Researcher: A tyrosine on a loop stands out at this site, near a histidine and a row of strands bearing isoleucines and valines. The target is an LpxA-type transferase from Actinomycetes, possibly just one domain, and the binder is a 76-residue minibinder.

Target: MARSLIDGAEPATSNWSIGAATLIDADISGGPGVVLCDDVILIGRGKRSPGLWPSGGIYLGEATTVGRGAILEGAGGITTGPSVHMGPGVQVLSSSHDYRRSTLPLTPAPVHIGSGVSVGANAVLVGPLQVPDGEVIPPGSIVLRDSTQPDAIKIVDVRTERPAEGVVS

Starting binder: MSFLEKLERRIEEVVKERFEEVKEEVKKLKEENKKSKKDKKKRKRNNERIEIKLANLKVFVHKAYNKLRIEKALSR

Modeller: The structures and binding outcomes here are all computed predictions, and none has been measured. The binder's second helix lies across the strands, while its first meets target Tyr99 and Leu104. Every swap is in the binder, and each mutant is compared with the parent, the best design so far.

Researcher: What about Lys58→Met, Lys63→Ala and Asn66→Asp together? The old residues touch target Tyr99, Gln91 and Glu73, respectively.

Modeller: The mutant ranks worse, with no reliable placement on the target. Asp66 might be repelled by target Glu73, but the swaps cannot be judged separately.

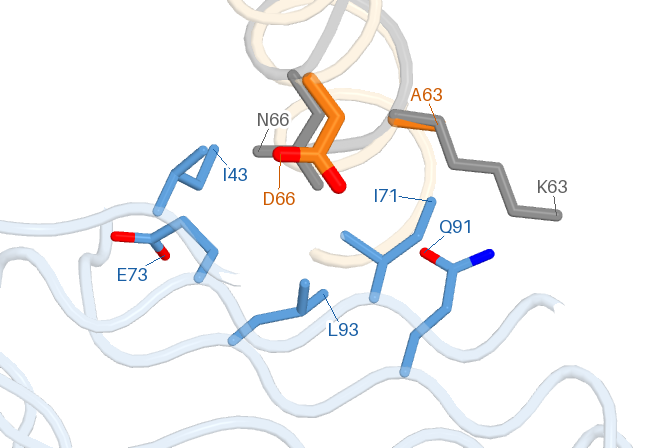
Asn66→Asp and Lys63→Ala on the parent's pose near target Glu73 and Gln91, with old side chains gray, new ones orange and target residues blue. In every panel, a dashed line is a polar contact in that particular model; the description keeps to bonds found in a majority of the models.

Researcher: And Ala55→Leu with Lys63→Asn? Ala55 rests against target Ile142, and Lys63 against target Gln91.

Modeller: That is a poorer predicted binder, and its pose is uncertain. Leucine may crowd a spot that fits alanine, though shortening residue 63 could also matter.

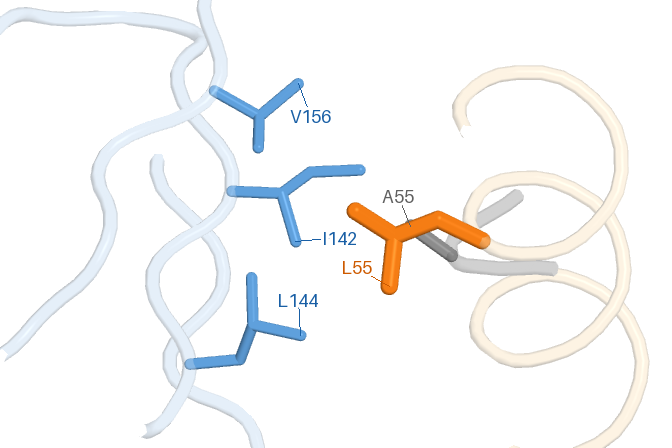
Ala55→Leu beside target Ile142, Leu144 and Val156.

Researcher: Leu57 meets target Tyr99, and Tyr65 meets target His97. How do Leu57→Asn and Tyr65→Lys fare?

Modeller: They bring a predicted loss, without a trustworthy pose. Both put polar groups where a hydrocarbon or aromatic side chain covers a target ring, which probably weakens the packing.

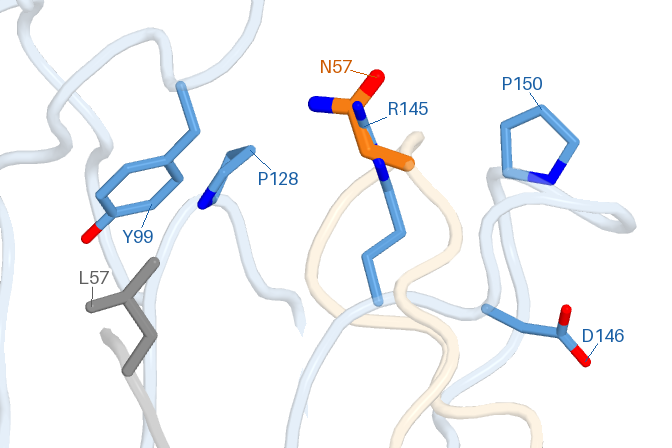
Leu57→Asn on the parent's pose near target Tyr99.

Researcher: Take Ile52→Asn, Asn66→Tyr and Arg76→Lys. Ile52 touches target Val156 and Glu161, Asn66 touches target Glu73, and Arg76 pairs with target Asp25 near target Arg45.

Modeller: This ranks worse, and no dependable complex emerges. Losing the hydrophobic side chain at 52 is one possible cause among several.

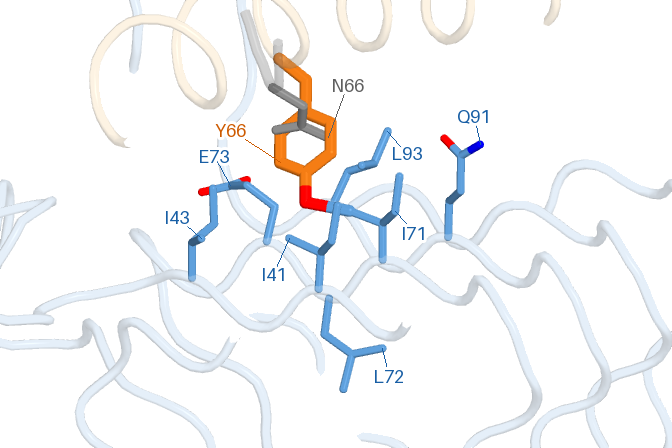
Asn66→Tyr near target Ile71, Glu73 and Gln91.

Researcher: What does Asn66→His do alone, given that asparagine's contact with target Glu73?

Modeller: The ranking is about level. The binder sits differently, and His66 finds no lasting partner, so the tie says little about histidine's fit in the original pose. The starting design remains the parent.

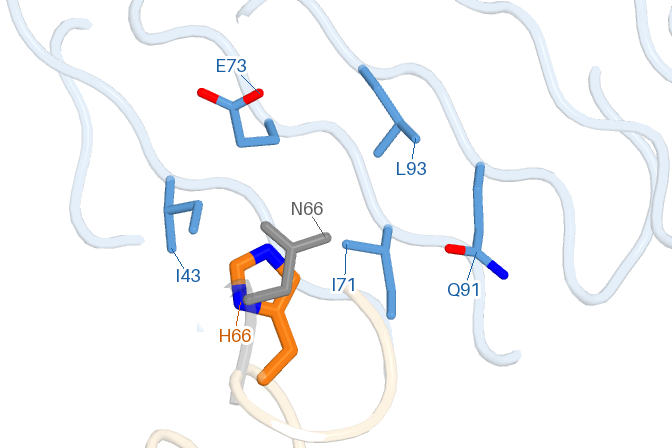
Asn66→His with target Ile43, Glu73 and Leu93.

Researcher: On the first helix, Phe19 leans on target Tyr99 and Leu104. What about Phe19→Ile?

Modeller: It is a better predicted binder and becomes the parent. Ile19 keeps both partners, and binder Tyr65 now reaches target Leu104 too. A smaller hydrophobic side chain may let the helices settle more snugly against this loop.

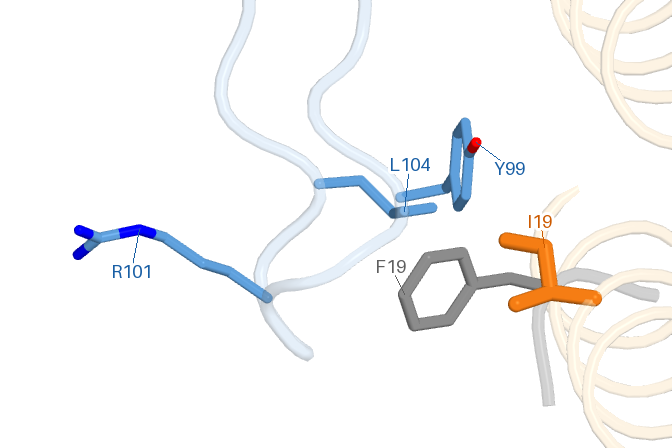
Phe19→Ile beside target Tyr99 and Leu104.

Researcher: And Arg49→Met, where the arginine has no persistent target contact?

Modeller: The ranking is essentially unchanged, so the parent stays. Met49 makes no lasting contact either, which probably explains the tie. Binder Arg76 picks up packing and a backbone hydrogen bond with target Arg48, without evident benefit.

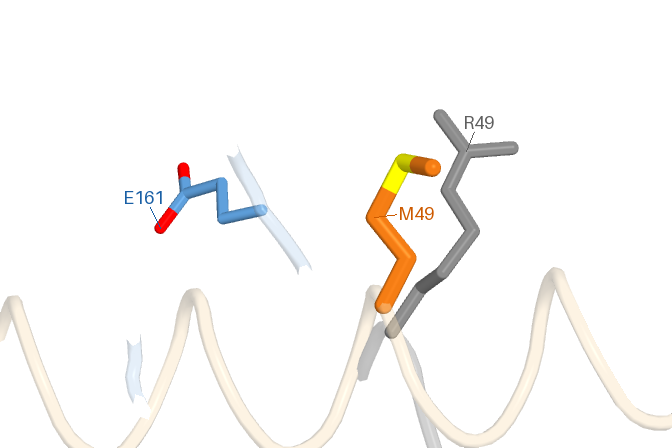
Arg49→Met with target Glu161.

Researcher: Consider Lys58→Ile with Arg69→Met. Lys58 grazes target Tyr99 and Val126. Arg69 lies against target Ile43, forms a salt bridge with target Glu73 and hydrogen-bonds to target Ser95.

Modeller: The pair gives a predicted gain and is carried forward. Ile58 sits properly against target Tyr99 and Val126, while Met69 touches target Ile43 and Glu73 without the polar bonds. Binder Ile52 loses target Val156, and binder Asn66 loses target Glu73. Hydrophobic packing may outweigh those losses, since burying a charge costs it its surrounding water, but neither swap is isolated.

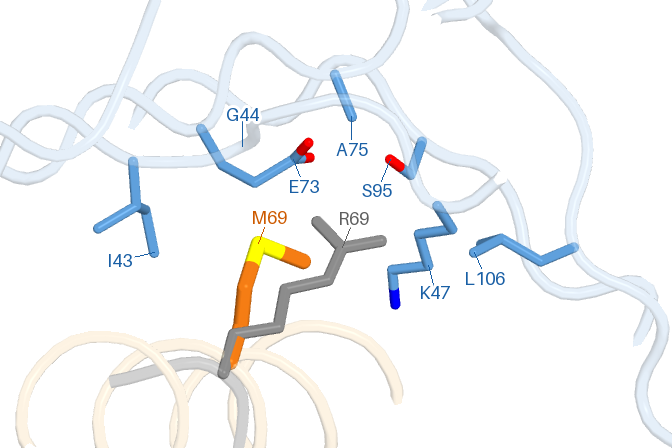
Arg69→Met near target Ile43, Glu73 and Ser95.

Researcher: Ile52 now contacts target Val158 and Glu161. How does Ile52→Leu compare?

Modeller: It ranks worse. Leu52 only skims target Val156 and Val158. The side chains are the same size, so isoleucine's branch near the backbone probably fits this surface better.

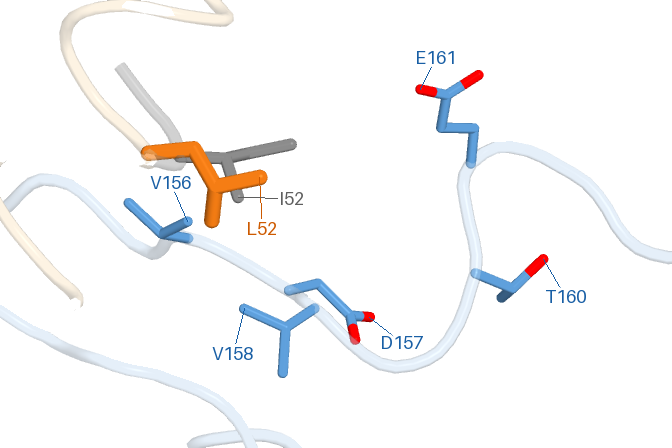
Ile52→Leu near target Val156, Val158 and Glu161.

Researcher: What of Asn56→Arg, Tyr65→Trp and Met69→His? Asn56 touches target Val158, Tyr65 target His97 and Leu104, and Met69 target Ile43 and Glu73.

Modeller: That is a far poorer predicted binder. Arg56 just brushes target Ile142 and Val158, Trp65 keeps only target His97, and His69 only target Ile43. Packing thins at every swapped position, perhaps because these bulkier or stiffer side chains fit badly.

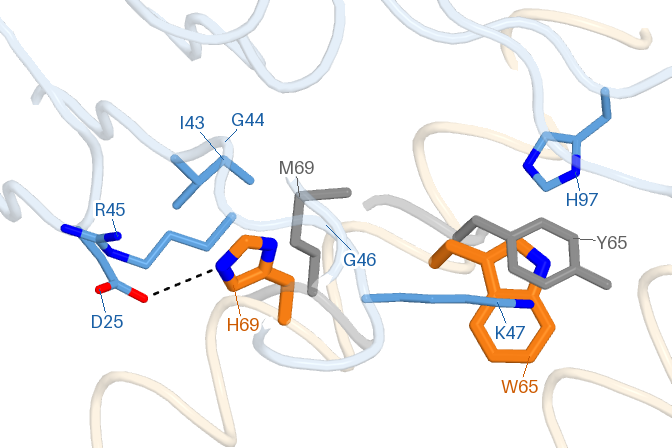
Met69→His and Tyr65→Trp with target Ile43 and His97.

Researcher: How about Ile19→Leu with His62→Thr? Ile19 touches target Tyr99 and Leu104. His62 sits against target Leu93 and Ser95, hydrogen-bonding to the serine's backbone.

Modeller: The result is a predicted loss. Leu19 keeps its partners, but Thr62 retains only target Leu93. Binder Asn66 gains target Glu73, and binder Ile70 gains target Ile43. Threonine may be too short to reach the backbone, although Leu19 could share the blame.

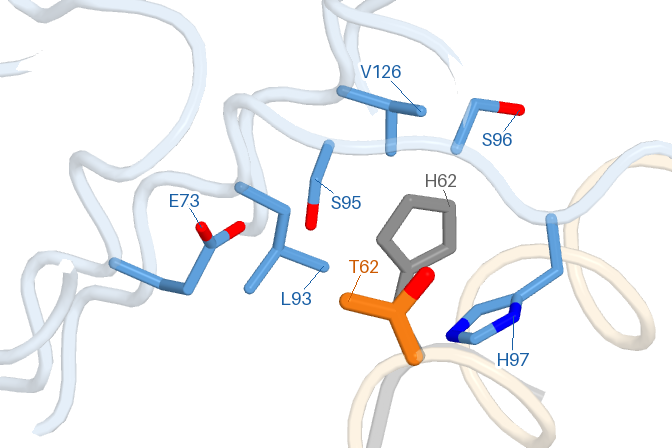
His62→Thr near target Leu93 and Ser95.

Researcher: With those same contacts at 19 and 62, and Tyr65 on target His97 and Leu104, what about Ile19→Val, His62→Glu and Tyr65→Phe?

Modeller: This mutant ranks far better and takes over as parent. Glu62 lies against target Leu93, Ser96 and His97, hydrogen-bonding to both the backbone and side chain of His97. Val19 keeps target Tyr99 and Phe65 keeps target His97, though neither holds target Leu104. A carboxylate can accept hydrogen bonds from several directions, making Glu62 a plausible driver, but the credit belongs to the set.

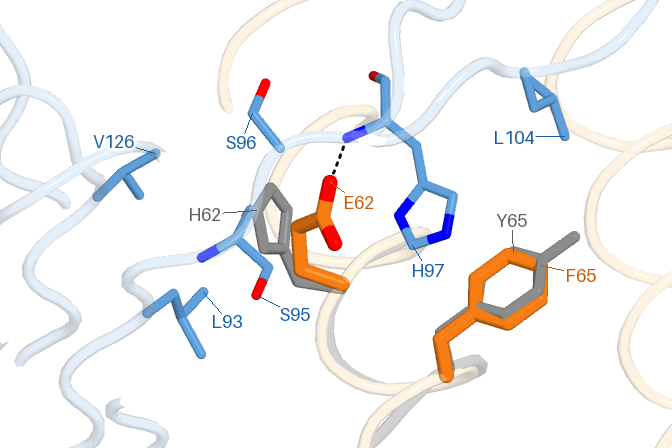
His62→Glu and Tyr65→Phe around target Leu93, Ser96 and His97.

Researcher: In this parent, Asn66 is back on target Glu73, and binder Ala73 meets target Asp25. What do Asn66→His and Ala73→Val do?

Modeller: They rank worse. His66 keeps target Glu73, and Val73 adds target Leu23, which binder Leu74 loses. Valine may displace its neighbour. Histidine alone is neutral earlier, but in another parent and pose, so it cannot be cleared.

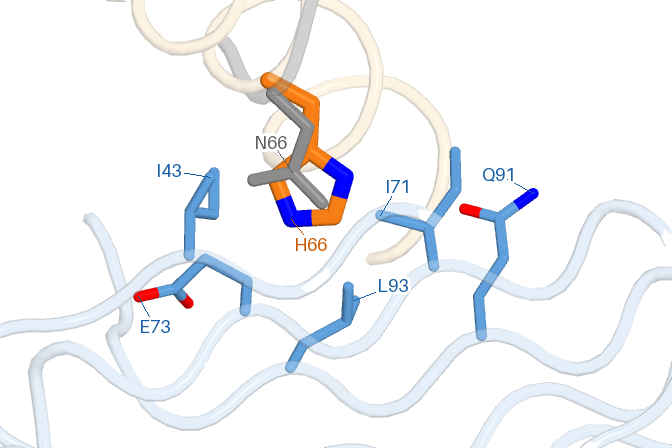
Asn66→His near target Ile71 and Glu73.

Researcher: Glu51 forms a salt bridge with target Lys154, and Lys63 touches target Gln91. What about Glu51→Trp and Lys63→Arg?

Modeller: The mutant is a poorer predicted binder. Trp51 spreads over target Leu144, Asp146 and Lys154, and Arg63 keeps target Gln91. Binder Glu48 takes up the salt bridge, while binder Leu57 and Leu74 lose target Tyr99 and Leu23. The large ring may shift the helix, though contacts gained elsewhere leave the cause unclear.

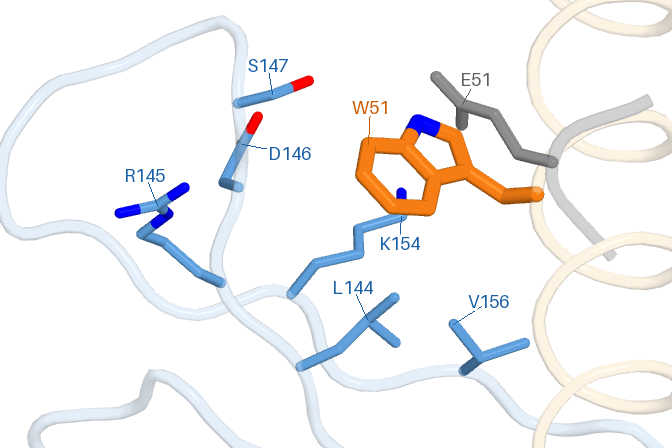
Glu51→Trp near target Leu144, Asp146 and Lys154.

Researcher: And Met69→Arg with Ile70→Asn? Met69 covers target Ile43 and Glu73, and Ile70 covers target Ile41 and Ile43.

Modeller: The predicted loss is large. The binder adopts another pose, with neither new residue in steady contact. The target's isoleucines probably need a hydrophobic partner. Arg69 does engage the target in the starting design, so the trouble may lie with Asn70 or the combination.

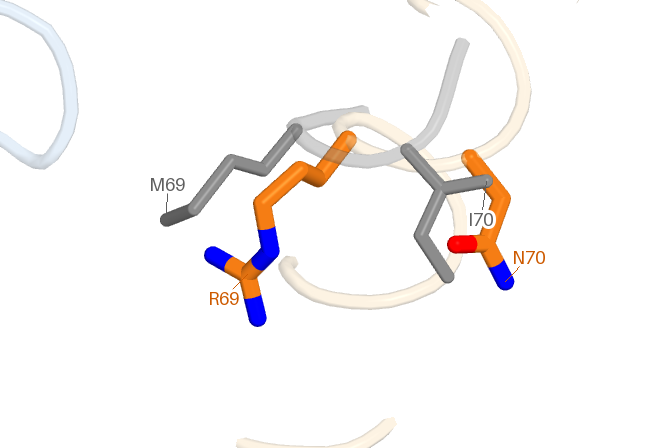
Met69→Arg and Ile70→Asn, with the parent binder laid onto the mutant's pose.

Researcher: Take Ala55→Leu, Glu62→Lys and Leu74→Lys. Ala55 touches target Ile142 and Val156, Glu62 bonds to target His97, and Leu74 rests on target Leu23.

Modeller: This ranks far worse. Leu55 adds target Leu144, and Lys74 hardly reaches target Leu23. Lys62 leaves target His97 for a salt bridge with target Glu73 and a hydrogen bond to target Ser95. Lysine cannot accept hydrogen bonds as glutamate does, and its new ones may be poor compensation, though either other swap could contribute.

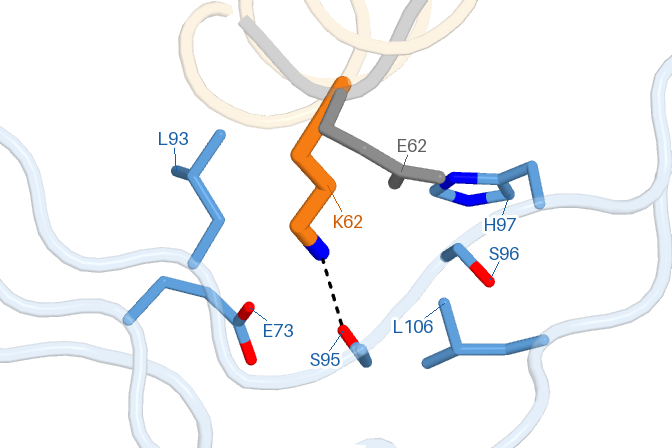
Glu62→Lys among target Glu73, Ser95 and His97.

Researcher: Binder Lys23 grazes target Arg100, and Asn56 touches target Val158. How do Lys23→Glu and Asn56→Glu fare?

Modeller: They make a better predicted binder, and both are kept. Glu23 lightly touches target Tyr99 and Arg100, and Glu56 stays on target Val158. Binder Glu12 gains target Leu104, binder Arg49 forms a salt bridge with target Glu161, and binder Ile58 loses target Tyr99. Reversing the charge near target Arg100 may help, but the direct contacts change too little to settle it.

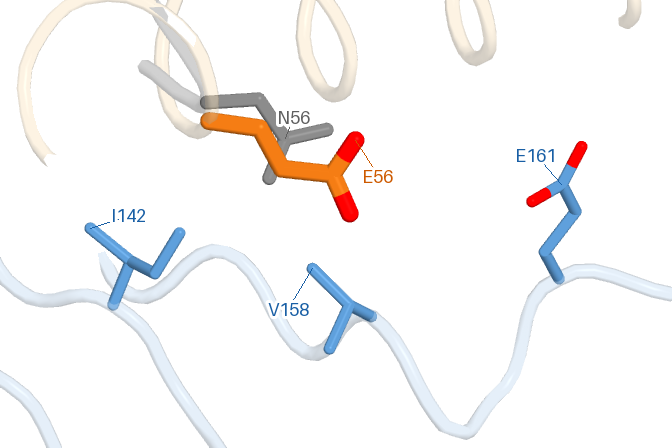
Asn56→Glu near target Val158 and Glu161.

Researcher: What about Ala55→Ser and Val61→Leu? Ala55 sits on target Ile142 and Val156, and Val61 on target His97.

Modeller: They produce a large predicted loss. Ser55 keeps the same partners, and Leu61 adds target Tyr99, while binder Glu12 and Ile70 lose target Leu104 and Ile43. A hydroxyl against hydrocarbon may be costly, or the larger leucine may tilt the helix.

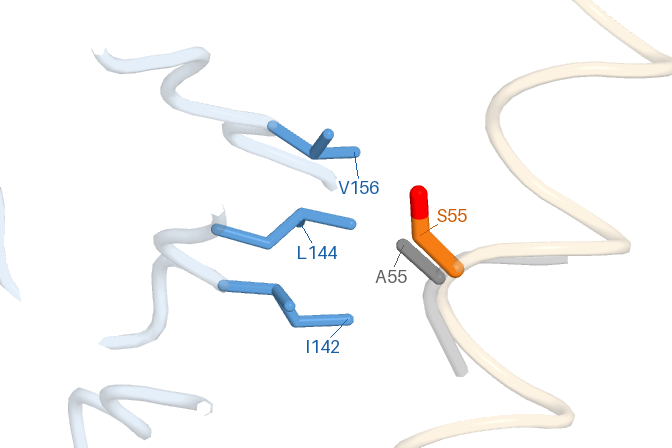
Ala55→Ser beside target Ile142 and Val156.

Researcher: Which design comes out best overall?

Modeller: The one carrying Phe19→Val, Lys23→Glu, Asn56→Glu, Lys58→Ile, His62→Glu, Tyr65→Phe and Arg69→Met. It ranks far better than the start, and its interface is predicted with confidence.

Its sequence: MSFLEKLERRIEEVVKERVEEVEEEVKKLKEENKKSKKDKKKRKRNNERIEIKLAELIVFVEKAFNKLMIEKALSR

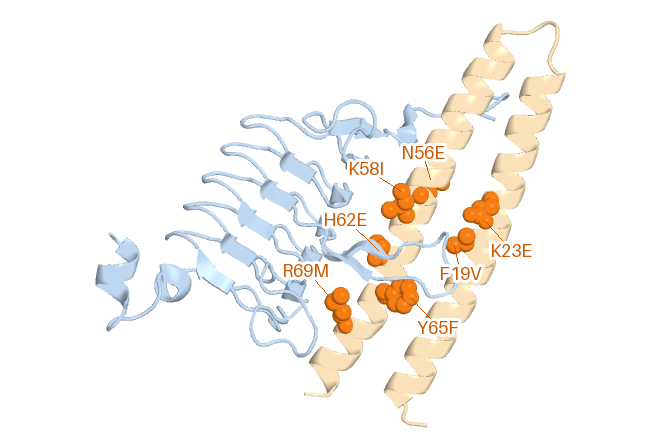
The whole final complex, with the target pale blue, the binder pale orange and side chains that differ from the start as orange spheres.

Researcher: So what does this target want from a binder?

Modeller: The predictions favor a mostly hydrophobic helix face around a polar anchor. That anchor is binder Glu62, accepting hydrogen bonds from target His97, with binder Val61 and Phe65 alongside. Binder Leu57 and a compact, branched residue at 19 cover target Tyr99, while the first helix also meets target Leu104.

Along the strands, they favor binder Met69 and Ile70 over the target's Ile41 and Ile43 patch, and binder Ala55 and Val59 against target Ile142. At the edges, binder Ile52 is preferred to leucine, binder Leu74 covers target Leu23, and binder Arg49, Glu51 and Arg76 pair with target Glu161, Lys154 and Asp25.

They disfavor mutants with a larger or polar residue at binder position 55, threonine or lysine at 62, tryptophan at 51 or 65, or polar replacements at 57, 70 and 74. Only the swaps at 19 and 52 show an effect in isolation, so the other preferences are inferences from combinations.